Nanobody substitutions against a nucleoside diphosphate kinase regulator

How does a nanobody grip a surface where small nonpolar side chains and backbone groups lie beside arginines and asparagines? The nonpolar parts offer shelter from water, while any polar group that becomes covered needs a new hydrogen-bond partner. This site, built from strands and adjoining loops, belongs to a nucleoside diphosphate kinase regulator from Burkholderiaceae. Every structure and outcome here is a computer prediction, and none is a laboratory measurement.

Target sequence: MTATKTNTATLYLTELDVTRLERIASRADSAQLEDMLDSLLARATIVAPEEIPTDVVTMNTRLVCNLPGEQAPRNWTLVYPDAADFDAGRLSVLSPVGQALLGARAGQTVSYRLPDGREQQVSVAGIAFQPEASGQYTL

Starting nanobody: QVQLQESGGGLVQPGGSLRLSCAASGSISDFVFTGWYRQAPGKQRELVAAILGNGSTNYADSVKGRFTISRDNAKNTVYLQMNSLKPEDTAVYYCTALAPSSDKFYWGQGTQVTVSS

Residues are numbered sequentially along each chain, without an antibody numbering scheme. All substitutions are in the binder. Each mutant is made from, and compared with, the best design so far, called the reference.

1. Binder Phe33, in CDR1, packs against target Val64 and Ala125. What does F33L do? Result: The mutant is predicted to bind much more weakly, and the starting design remains the reference. No reliable pose emerges. Leucine is also hydrophobic, so the likely deficit is the broad, flat face of the ring.

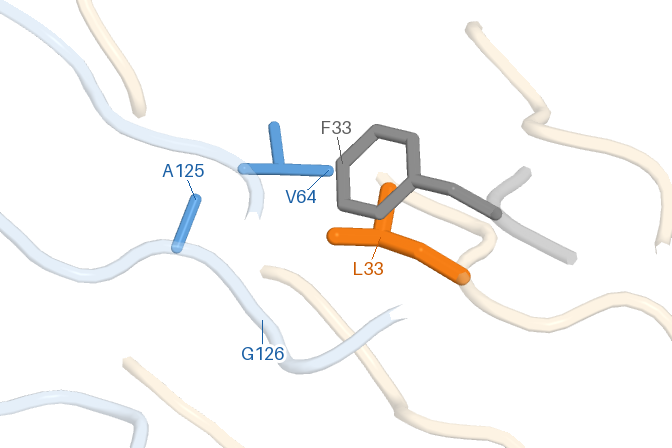
F33L beside target Val64, Ala125 and Gly126, with the old side chain gray, the new one orange and target residues blue. Each close-up shows one of several predicted models, with close polar atoms joined by dashes; the text follows the consensus of the predictions, so the two can differ.

2. Binder Leu98, in CDR3, rests against target Asn75. How does its isomer fare in L98I? Result: Computed binding goes down, so leucine stays. Ile98 only grazes target Arg62, Val64 and Asn75. Binder Phe33 gains contact with target Gly126, but the backbone of binder Pro100 loses its hydrogen bond to target Arg62. Branching nearer the backbone may shift the loop.

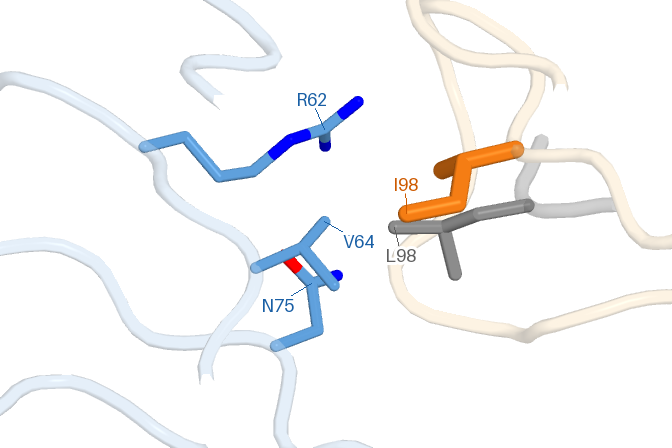
L98I with target Arg62, Val64 and Asn75.

3. Besides Leu98 on target Asn75, CDR3 offers Ser102, whose backbone hydrogen-bonds to target Arg62. What follows from L98R/S102T? Result: The pair is computed to be strongly unfavorable and is dropped. The binder cannot be placed with confidence. A positive charge near target Arg62 could be repelled, but the two substitutions cannot be judged separately.

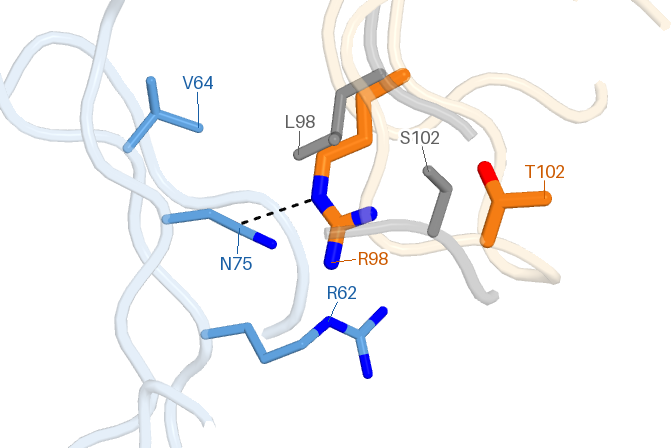
L98R/S102T with target Arg62, Val64 and Asn75.

4. Binder Leu52, in CDR2, lies on target Gly126. What is the effect of a ring here, L52F? Result: Predicted affinity increases, and this mutant becomes the reference. Phe52 spreads over target Val64, Ala125, Gly126, Ile127 and Ala128. Binder Asn58 now packs on target Ala125, while binder Phe33 loses touch with it. The ring probably fits this nonpolar patch better than leucine does, though size need not be the reason.

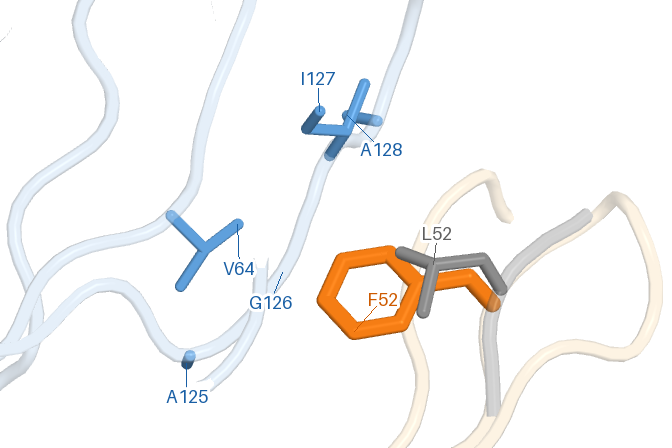
L52F with target Val64, Ala125, Gly126, Ile127 and Ala128.

5. In the new reference, binder Phe33 packs on target Val64. How does F33I compare? Result: It is a far poorer predicted binder and is discarded. Its position on the target is uncertain. Like leucine, isoleucine apparently cannot reproduce the packing of the ring, even with Phe52 nearby.

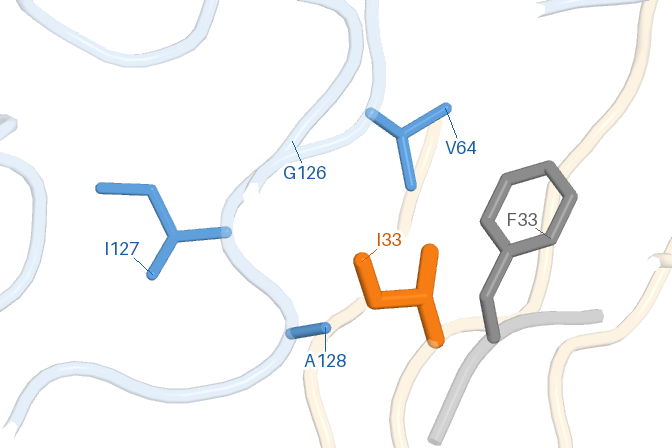
F33I with target Val64, Gly126, Ile127 and Ala128.

6. Binder Asn58, in CDR2, packs on target Ala125 and hydrogen-bonds to its backbone, while binder Leu98 now touches target Arg62 and Asn75. What does N58I/L98E do? Result: Computed binding falls sharply, and neither substitution is kept. No dependable complex is predicted. Isoleucine's side chain cannot make the hydrogen bond, and glutamate puts a charge where a nonpolar group packed. Either or both could be responsible.

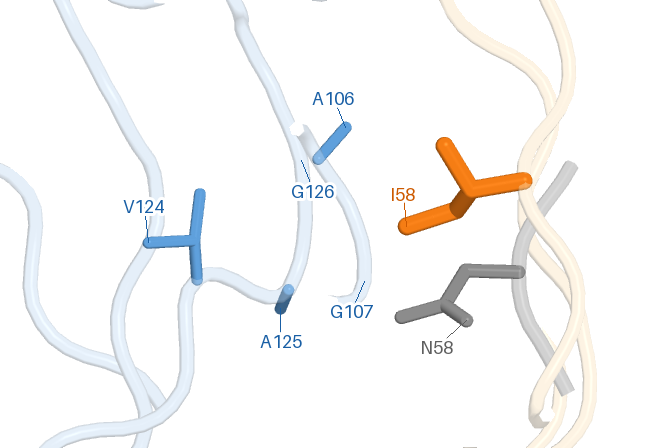
N58I with target Ala106, Gly107, Val124, Ala125 and Gly126.

7. The backbone of binder Ala99, in CDR3, hydrogen-bonds to target Arg62. What happens with an acidic side chain, A99E? Result: Predicted affinity is essentially unchanged, so the reference stands. Glu99 only brushes target Arg62, with neither the backbone bond nor a salt bridge. Opposite charges presumably gain little unless geometry brings them together.

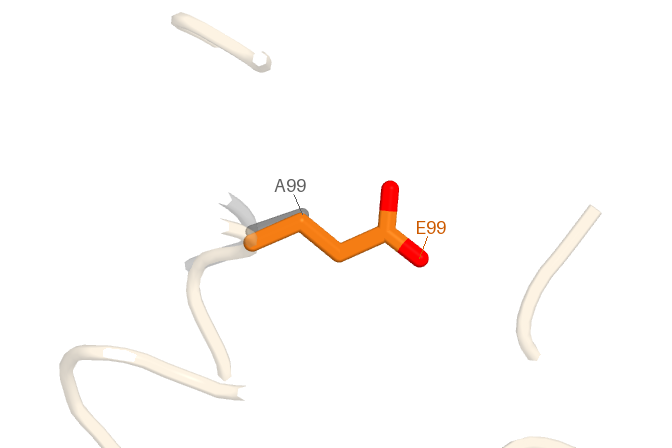
A99E, with no target residue close enough to be drawn.

8. Binder Phe105, in CDR3, lies against target Val64, Pro73, Arg74 and Asn75. What is expected of F105S? Result: This mutant is predicted to bind far more weakly and is set aside. It has no trustworthy pose. Small, polar serine probably leaves bare the surface that the ring covered.

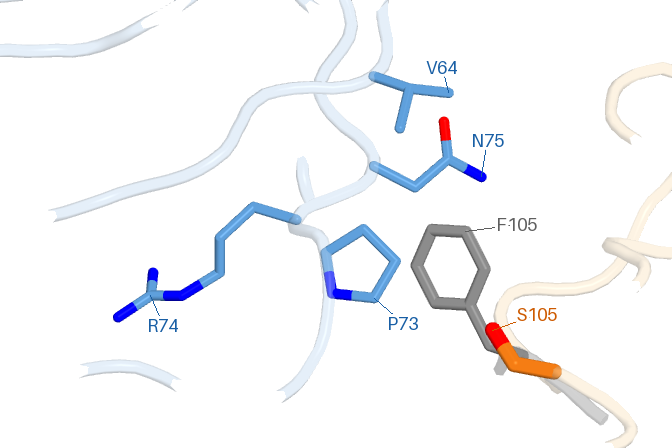
F105S with target Val64, Pro73, Arg74 and Asn75.

9. Binder Thr34, in CDR1, has no lasting target contact, and the Pro100 backbone in CDR3 hydrogen-bonds to target Arg62. How does T34S/P100Q fare? Result: The mutant is a better predicted binder, and both substitutions enter the reference. Ser34 still makes no steady contact, and Gln100 only skims target Arg62. Binder Ser102 loses its backbone bond to that arginine, while binder Asp103 gains a hydrogen bond to target Asn75. Removing proline may let CDR3 settle differently, but neither substitution can be credited alone.

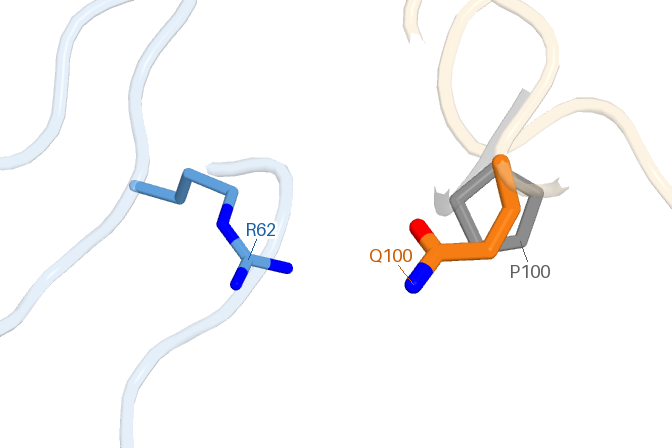
P100Q with target Arg62.

10. Binder Phe33 still rests on target Val64. What does adding a hydroxyl, F33Y, do? Result: Predicted affinity decreases greatly, and phenylalanine is retained. Tyr33 keeps the contact with target Val64, but binder framework residue Leu47 loses its packing on target Ala125. The hydroxyl may crowd the interface or lack a partner, so a ring alone seems insufficient.

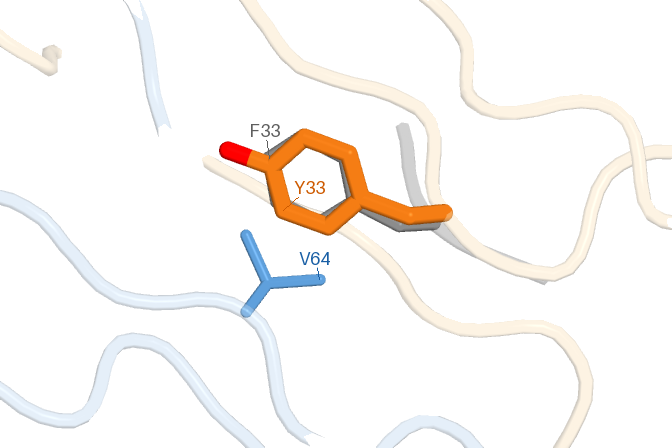
F33Y with target Val64.

11. Binder Phe52 covers target Val64 and the stretch from Ala125 to Ala128. How does the smaller side chain of F52V compare? Result: It is predicted to bind more tightly and becomes the reference. Val52 touches just target Gly126 and Ile127. Binder Phe33 now reaches target Ala125 and Gly126, although binder Trp107 loses contact with target Ala72. Compact valine plausibly holds the strand while leaving room for Phe33, so a residue that touches less can serve the interface better.

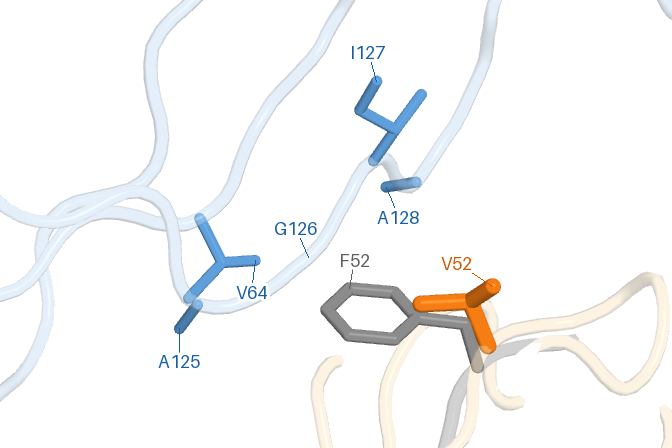
F52V with target Val64, Ala125, Gly126, Ile127 and Ala128.

12. With binder Val52 packed on target Gly126 and Ile127, what is the effect of V52Y? Result: The substitution is computed to be highly unfavorable, and valine stays. Tyr52 keeps that packing and hydrogen-bonds to the backbone of target Ala125 and Gly126, but binder Phe33 loses contact with both. Since phenylalanine was acceptable at position 52, bulk alone is an unlikely explanation. The hydroxyl may cost more in lost water contacts and altered packing than its bonds return.

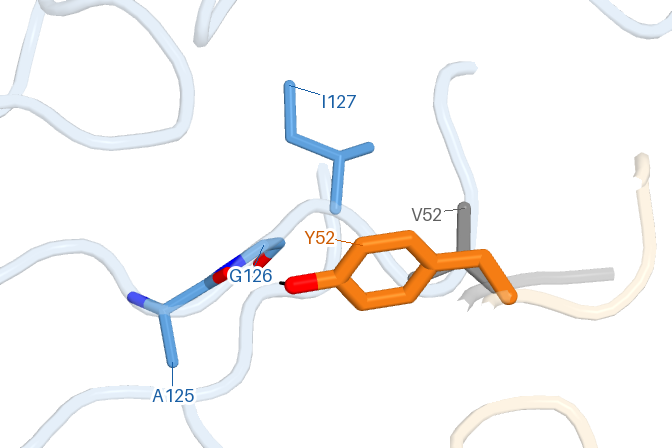
V52Y with target Ala125, Gly126 and Ile127.

13. Binder Asn54, in CDR2, makes only glancing contact with target Thr54. What does N54V do? Result: Computed binding goes down steeply, so asparagine is kept. Val54 has no persistent target contact, and the contacts do not explain so large a loss. Asparagine may support a turn in CDR2 that valine adopts poorly.

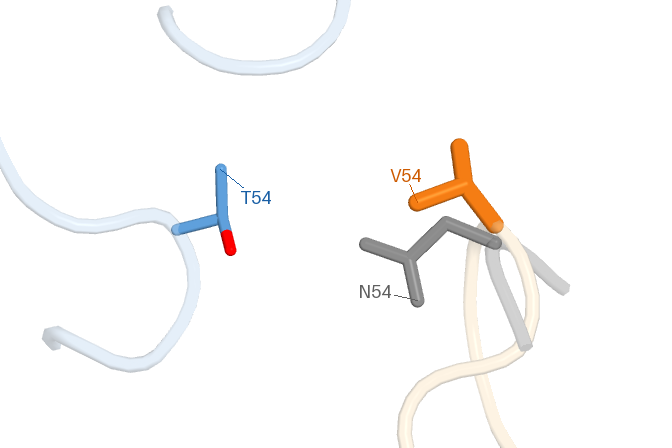
N54V with target Thr54.

14. Binder Phe105 continues to cover target Val64, Pro73, Arg74 and Asn75. How does F105P fare? Result: The mutant is a much poorer predicted binder and is not carried forward. No convincing pose is found. Proline lacks the reach of phenylalanine and may also distort the backbone at the end of CDR3.

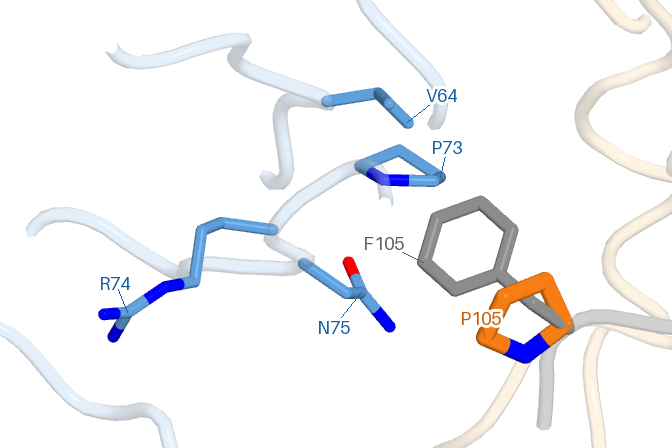
F105P with target Val64, Pro73, Arg74 and Asn75.

15. Binder Asp103, in CDR3, forms a salt bridge with target Arg62 and a hydrogen bond to Asn75, while binder Val52 sits on target Gly126 and Ile127. What follows from V52Y/D103E? Result: Predicted affinity drops severely, and the reference is unchanged. The binding arrangement is unresolved. V52Y alone already causes a large predicted loss, so this mutant says little about the longer acid at position 103.

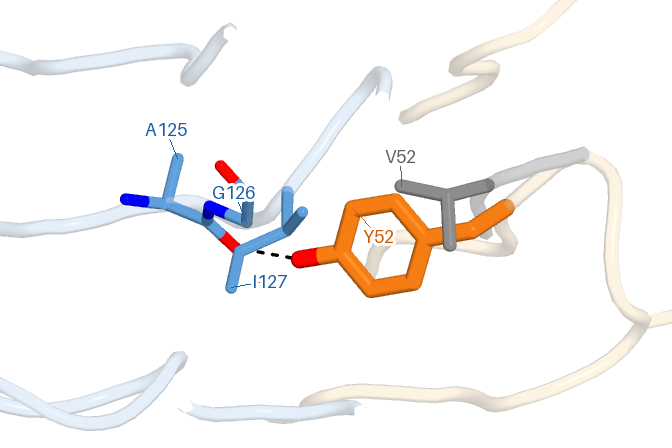
V52Y with target Ala125, Gly126 and Ile127.

16. Binder Asp103 links target Arg62 and Asn75. What happens when D103N removes its charge but keeps its shape? Result: Computed binding stays about level, and aspartate remains in the reference. Asn103 hydrogen-bonds to both target residues. Well-placed polar groups seem to matter more here than charge.

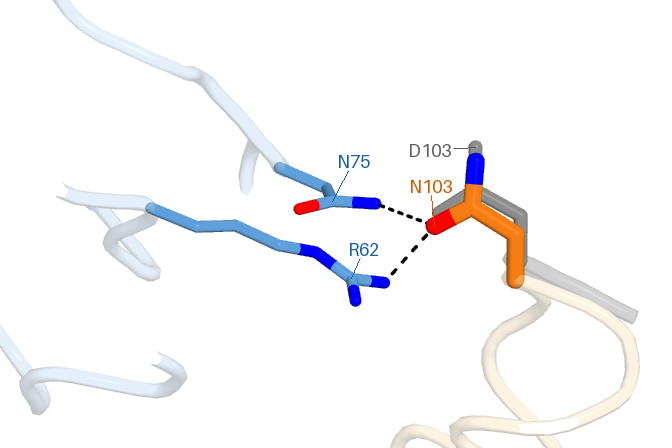
D103N with target Arg62 and Asn75.

17. Binder Phe33 now packs on target Val64, Ala125 and Gly126. What is the effect of F33P? Result: Much weaker binding is predicted, and the mutant is dropped. The nanobody takes a different pose, in which Pro33 has no stable target contact. Losing the aromatic ring probably removes an anchor, and proline may also reshape CDR1.

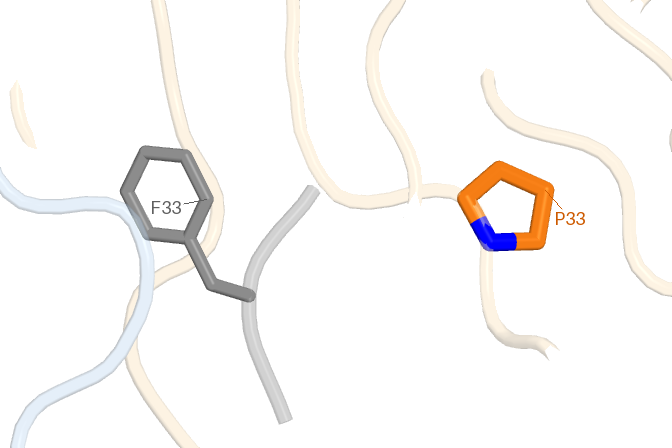
F33P, with the old binder laid onto the new pose and no target residue close enough to be drawn.

18. Binder Phe105 spans target Val64, Pro73, Arg74 and Asn75. How does another hydrophobic residue, F105L, compare? Result: Predicted affinity decreases markedly, a large loss that leaves phenylalanine in place. Leu105 packs only on target Pro73. Together with serine and proline, this suggests that the position needs the breadth of the ring.

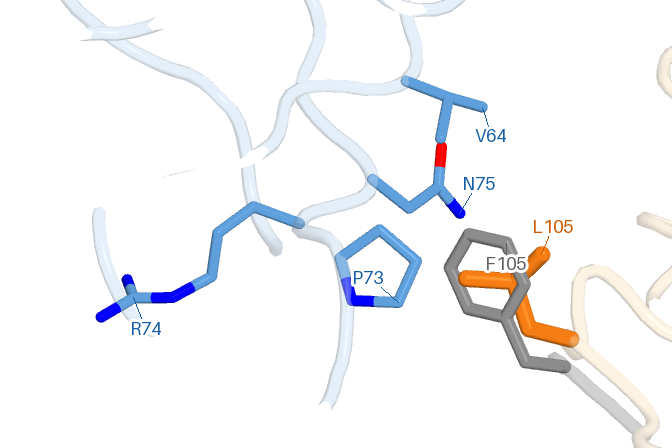
F105L with target Val64, Pro73, Arg74 and Asn75.

The best design overall is the reference established by mutant 11, which carries T34S/L52V/P100Q relative to the start. It is predicted to bind far more tightly than the starting nanobody, and its interface is modelled with confidence.

Final nanobody: QVQLQESGGGLVQPGGSLRLSCAASGSISDFVFSGWYRQAPGKQRELVAAIVGNGSTNYADSVKGRFTISRDNAKNTVYLQMNSLKPEDTAVYYCTALAQSSDKFYWGQGTQVTVSS

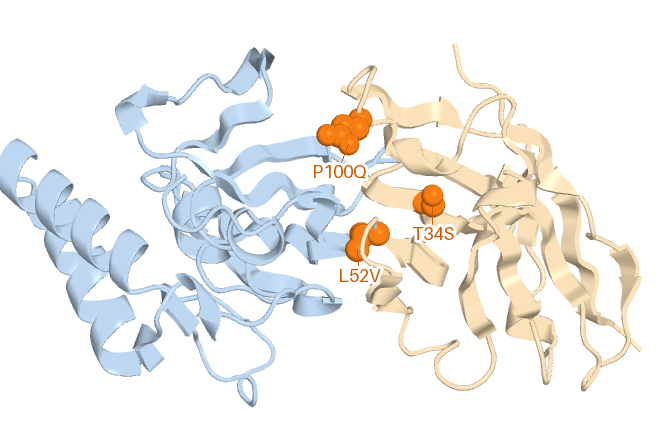
The whole final complex, with the target pale blue, the binder pale orange and side chains that differ from the start as orange spheres.

What does this target want from a binder? Above all, the predictions favor phenylalanine at binder positions 33 and 105, the first on target Val64, Ala125 and Gly126, the second on target Val64, Pro73, Arg74 and Asn75. Beside Phe33, they favor a compact nonpolar residue at 52, with valine ahead of phenylalanine and leucine. Leucine is preferred to isoleucine at 98, and either aspartate or asparagine at 103 can link target Arg62 and Asn75. Ser34 and Gln100 are supported only as a pair.

The modelled interface also includes hydrogen bonds from binder Tyr37 to target Asn66, and from binder Gln44 and Asn58 to the target backbone at Gly69 and Ala125 respectively. Binder Val32, Leu47 and Trp107 add packing, but none of these supporting positions is tested alone. The predictions argue against smaller side chains at 33 or 105, tyrosine at 33 or 52, and valine in place of binder Asn54. Charged residues at 98 are also suspect, though they appear only alongside other substitutions.